# Mutating a minibinder against a Sphingomonas DUF2384 protein

The target is a DUF2384 domain-containing protein from Sphingomonas sp. ID1715.

Target sequence: MPSQETPPGGQIDELAEPALRTFFRIAEAWSLNDPEQMRVLGISSLALLRAWRGEGLSSFDEEALERISLVIGIFKAINTLLPDAARANAWMRSPNKAPLLQGETAVAFIVDGDLARLQALRAYLDAEVGHD

Starting binder: MSRARRLGREFFSLLVQILKGNPALEERFREVARELAEAIRSGLSEEDRRRVKFLATAAAEYLRERGISPESFFRRFGVEEELESFRRILSS

Co-folded model of the target and the binder:
Amino acid sequence: MPSQETPPGGQIDELAEPALRTFFRIAEAWSLNDPEQMRVLGISSLALLRAWRGEGLSSFDEEALERISLVIGIFKAINTLLPDAARANAWMRSPNKAPLLQGETAVAFIVDGDLARLQALRAYLDAEVGHD
Amino acid sequence: MSRARRLGREFFSLLVQILKGNPALEERFREVARELAEAIRSGLSEEDRRRVKFLATAAAEYLRERGISPESFFRRFGVEEELESFRRILSS
């Protein structure tokens, strides 16, 4: 029986393209503009953002993939808590008194660009899903 | 996906990565740049031309954002001989 080798870099490419597509759909649902998308993704190049959107650059930035995973997780968690898509999206845009958000919207909180904020919001929402 | 489109995607990705300071990728970048330039010189289908042009344009814009001319970049990374093919696809 031939042993299975670690897949070549093409496997990362295959996983990243669907993730990027999902990210851009979420960005649209949350009404993020290009600079906001760049900050959430942790990139400083509009050329890179456009290339990712247009051609899907599947073998690249591990930090960006981590950030995309966190964004997808946040989206899934809030849509679990609020199964109506319009309400889930509106929650992301509404000022929120939760101690984590301190009156900011969740969108404003994460478009700051700090990875720790994405992690914190994801953890907060995961805990809310577990308490629900 | 065609070979030319795959080479174009890899070219852009490697350009970004070596500019972020990953010298381990420079040899692969030179290989890909030379193969892509050869594909351009040999003639591309209309679909491949559009896709490779899009990626070359993105690369040029990425360099411009960093104040790097294509000429200086191609020279610095040892692919100056491929610059004319790059310019040709941009203007195609």

All structures and outcomes here are computed rather than measured, so every effect on binding is a prediction.

## Contacts of binder helices 1 and 3

What does Q17H+E65T do to the starting binder, our first baseline? Binder Q17 grazes target S59, while E65 hydrogen-bonds to target S45 and the backbone of L46 and A47.

Prediction: Binding diminishes sharply, and no reliable bound arrangement emerges. Threonine probably lacks the reach to replace glutamate's hydrogen bonds, though Q17H may contribute.

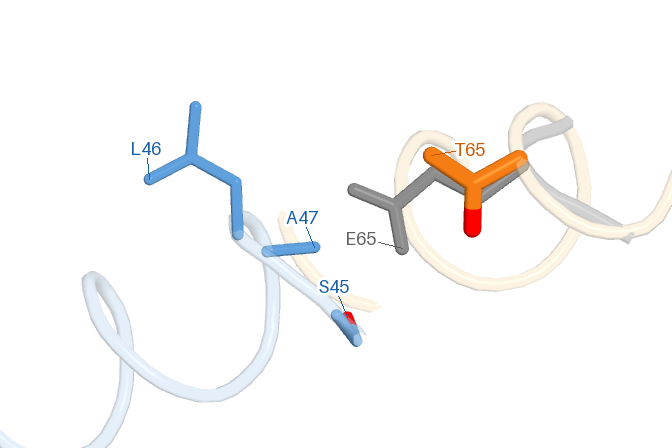
E65T overlaid on the baseline pose, with the old side chain gray, the new one orange, and target S45, L46 and A47 blue. Each close-up shows one of several predicted models, with close polar atoms joined by dashes; the text follows the consensus of the predictions, so the two can differ.

How does R9V+F12Y fare? Binder R9 forms salt bridges with target E17 and E55 and bonds to the E55 backbone; binder F12 rests against target L48 and A51.

Prediction: The pair greatly diminishes binding, leaving the binder's placement uncertain. Valine cannot form salt bridges, and tyrosine's hydroxyl may suit the nonpolar patch poorly.

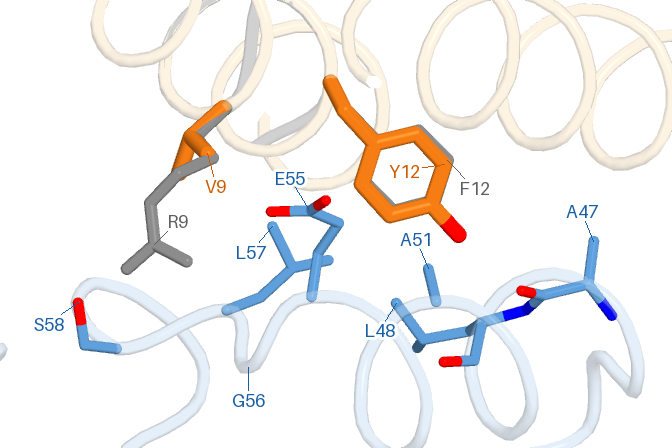
R9V+F12Y overlaid on the baseline pose near target L48, A51 and E55.

What about E61D+E65V? Binder E61 only brushes target A47 and R50, whereas E65 bonds to target S45 and the adjoining backbone.

Prediction: Expected binding falls steeply, with no dependable model of the complex. A likely cause is that valine's side chain cannot accept hydrogen bonds.

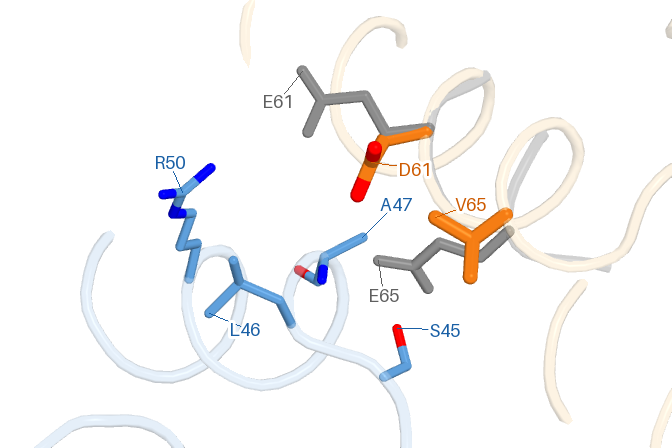
E61D+E65V overlaid on the baseline pose near target S45, L46, A47 and R50.

What follows from R9A+F54L? Binder R9 pairs with target E17 and E55, and the binder's F54 ring lies over target A51, G54 and E55.

Prediction: This mutant greatly diminishes binding and cannot be placed reliably. Losing the positive charge, the broad aromatic surface or both could be responsible.

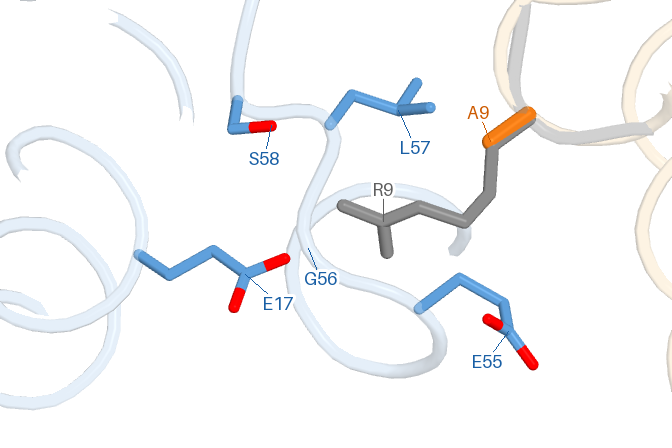
R9A overlaid on the baseline pose near target E17 and E55.

## Helix 3 and the adjoining loop

Does R66Q+S69D matter? Binder R66 skims target S45, and S69, in a binder loop, has no lasting target contact.

Prediction: The pair boosts binding greatly and is carried forward as the new baseline. Neither new residue steadily touches the target, but binder Y62 gains packing against target L48. A subtle shift at the end of helix 3 is possible, though the contacts alone do not explain so large a gain.

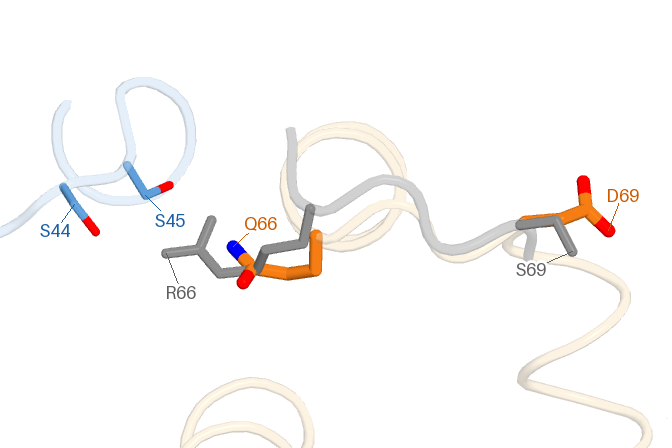
R66Q+S69D with target S44 and S45.

What happens with L55P+E65K? Binder L55 leans on target E55, and binder E65 bonds to target S45, L46 and A47.

Prediction: Binding drops far below the new baseline, and the docking becomes uncertain. Proline may disrupt helix 3, while lysine cannot accept hydrogen bonds as glutamate does.

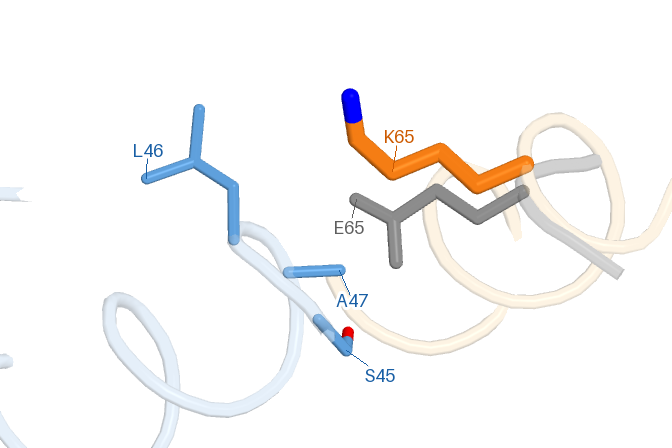
E65K overlaid on the baseline pose near target S45, L46 and A47.

And E61L+E65S? Binder E61 lightly touches target A47 and R50, one helical turn from the bonds between E65 and the target's S45 region.

Prediction: These mutations strongly diminish binding and yield no trustworthy pose. Serine can hydrogen-bond, but it is uncharged and probably too short here.

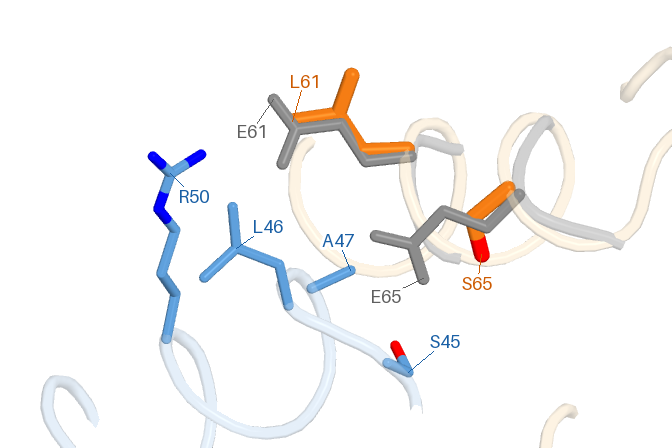
E61L+E65S overlaid on the baseline pose near target S45, L46, A47 and R50.

## Around target E55 and S45

How does the binder respond to R5Q+L55F? Both original residues meet target E55, R5 through a salt bridge and L55 through packing.

Prediction: Binding is greatly diminished. Binder F55 still lies against target E55, but Q5 has no steady contact. Binder R9 loses its bonds to target E55 and settles against S58, and binder Y62 leaves target L48. These wider losses suggest that the pair shifts the interface.

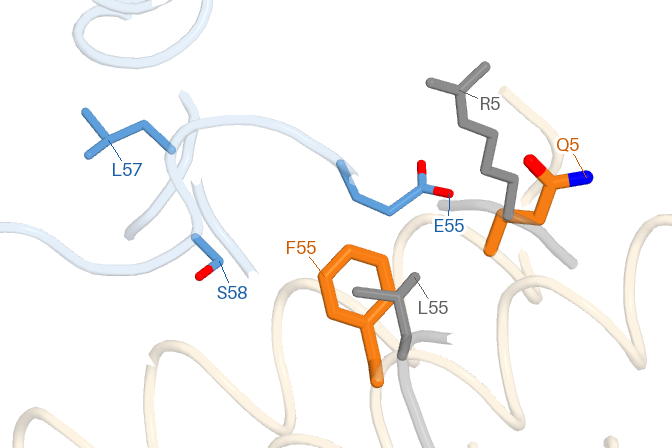
R5Q+L55F with target E55, L57 and S58.

What is the effect of F12Y+A58R? In this baseline, binder F12 packs against target L48, A51 and L57, and binder A58 grazes target A47 and A51.

Prediction: A large loss of binding follows, with no well-defined complex. Both mutations bring larger, more polar groups to a nonpolar surface, where they may be crowded or poorly solvated.

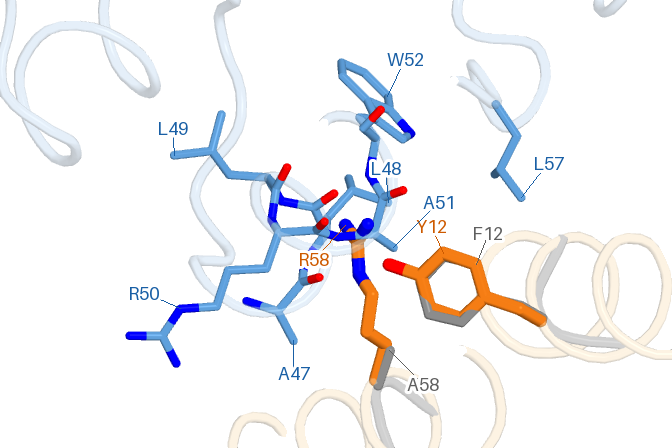
F12Y+A58R overlaid on the baseline pose near target A47, L48, A51 and L57.

Where does R5E+E61D lead? Binder R5 pairs with target E55, while binder E61 just reaches target A47 and R50.

Prediction: The mutant diminishes binding severely. Binder E5 puts a negative charge beside target E55, and D61 keeps only a faint touch on target A47. Repulsion is a plausible cause, although it is not isolated.

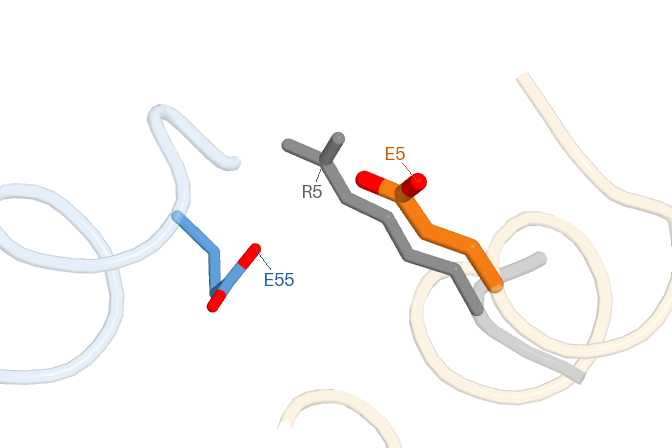
R5E with target E55.

What does R5Q+E65Y change? Binder R5 makes a salt bridge to target E55, and binder E65 bonds to target S45 and the nearby backbone.

Prediction: Modelled binding is far weaker, and the new contacts cannot be assigned. Tyrosine's bulky neutral ring is probably a poor substitute for a carboxylate.

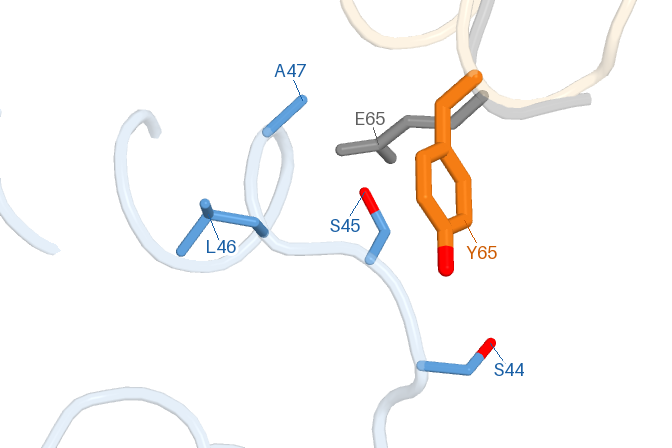
E65Y overlaid on the baseline pose near target S44, S45, L46 and A47.

How about R5M+A58G? Binder R5 pairs with target E55, and binder A58 sits at the edge of target A47 and A51.

Prediction: Binding is essentially unchanged, and the baseline stays. Binder M5 and R51 now pack against target E55, G58 brushes target A47, and R9 loses its salt bridge to target E55. The added packing may offset the lost charge pairs, suggesting that position 5 need not be positive.

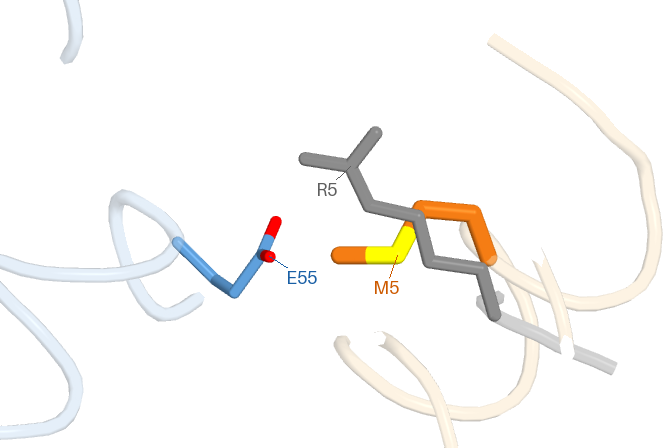
R5M with target E55.

What comes of L55I+E65D? Binder L55 rests on target E55, and binder E65 reaches both target S45 and the backbone of L46 and A47.

Prediction: The pair diminishes binding. Binder I55 retains the packing and D65 still bonds to target S45, but the backbone bonds disappear. Aspartate keeps the charge yet appears one carbon too short.

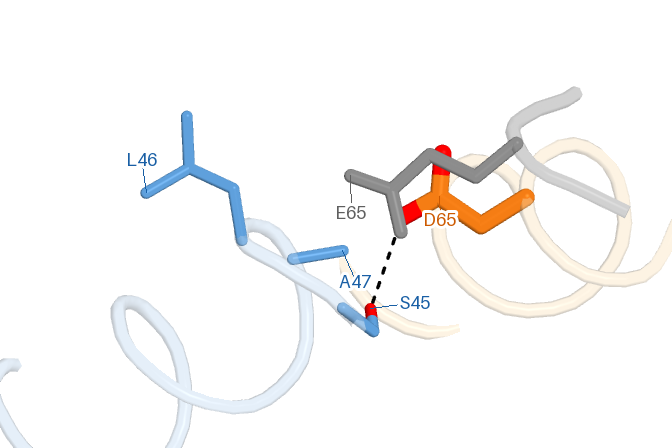
E65D with target S45, L46 and A47.

How does R5Q+R9L compare? Both binder arginines form salt bridges with target E55, and R9 also engages target E17 and L57.

Prediction: Binding diminishes steeply, without a credible bound arrangement. Since the R5M mutant tolerates losing R5, the loss of R9 is the likelier cause, though glutamine may also suit position 5 poorly.

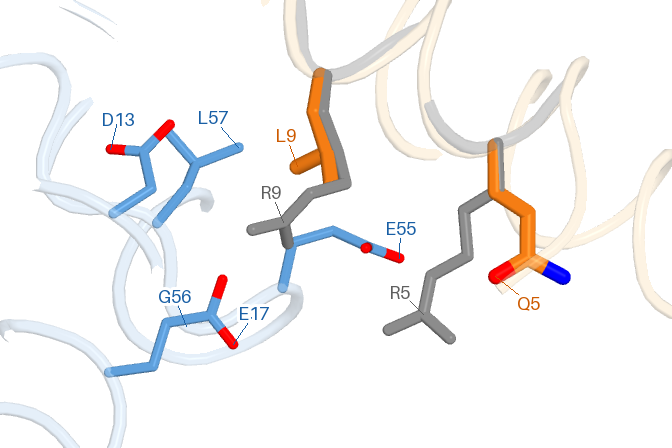
R5Q+R9L overlaid on the baseline pose near target E17, E55 and L57.

What if the mutations are Y62H+E65D? Binder Y62 packs against target S45 and L48, alongside the bonds from E65 to target S45, L46 and A47.

Prediction: Together they greatly diminish binding. Both new residues hydrogen-bond to target S45, but the packing and backbone bonds are gone. The drop exceeds that of L55I+E65D, suggesting that tyrosine's packing matters too.

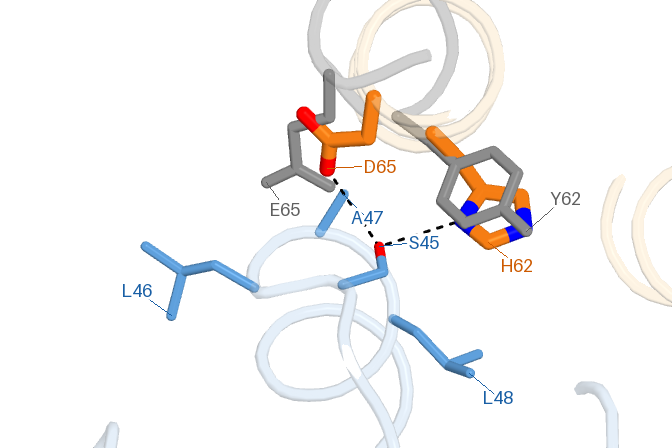
Y62H+E65D with target S45, L46, A47 and L48.

## Around target L48, E55 and F60

What results from R5I+F12I? Binder R5 forms a salt bridge with target E55, and binder F12 covers target L48, A51 and L57.

Prediction: This pair boosts binding and joins the baseline. Binder I5 only grazes target E55, and I12 keeps the packing on target L48. Binder S13 gains a hydrogen bond to target S58, while binder E10 packs against target F60 despite nearing the like-charged target D13. The smaller side chains may let helix 1 settle differently, but neither can be credited alone.

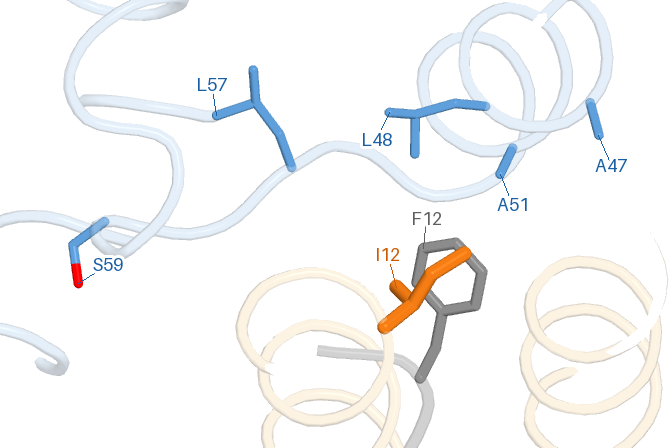
F12I with target A47, L48, A51, L57 and S59.

What does L25V+L55M do? In this baseline, L25 on binder helix 2 touches target F60, and binder L55 touches target E55.

Prediction: Binding is sharply diminished. Neither replacement holds a steady contact, and binder I12 and R28 lose their packing on target L48 and F60, respectively. Binder E10 no longer sits near target D13, but the lost packing apparently outweighs any relief from repulsion.

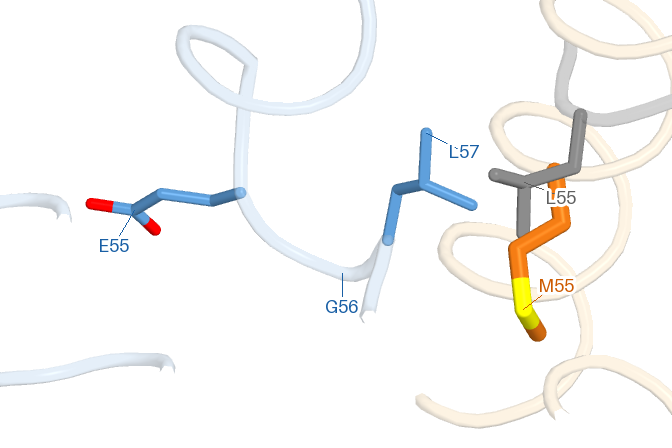
L55M with target E55, G56 and L57.

## The whole interface

The best design carries R5I+F12I+R66Q+S69D and is predicted to bind far better than the starting binder, with a confidently modelled interface.

Final binder: MSRAIRLGREFISLLVQILKGNPALEERFREVARELAEAIRSGLSEEDRRRVKFLATAAAEYLREQGIDPESFFRRFGVEEELESFRRILSS

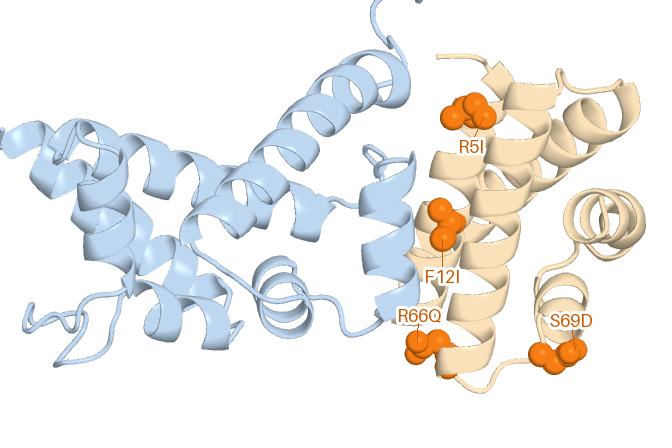
The final complex, with the target pale blue, the binder pale orange, and R5I+F12I+R66Q+S69D as orange spheres.

Because every mutation comes paired with another, preferences at single positions are inferences. The predictions favor two polar anchors. One is arginine at binder position 9, pairing with target E17 and E55, with binder R51 also bridging to E55. The other is glutamate at position 65, long enough to reach target S45 and the adjoining backbone.

Around these anchors, the models favor nonpolar packing: binder F54 and L55 against the target's A51 to E55 stretch, Y62 against target S45, I12 and V16 against target L48, and L14 and L25 against target F60. They also favor isoleucine at 5 together with I12, and Q66 together with D69, although that last pair makes no steady target contact.

The predictions argue against removing binder R9, shortening or otherwise replacing E65, and placing a negative charge at position 5 beside target E55. Tyrosine at binder position 12 and replacements of L55 also appear only in mutants with weaker predicted binding.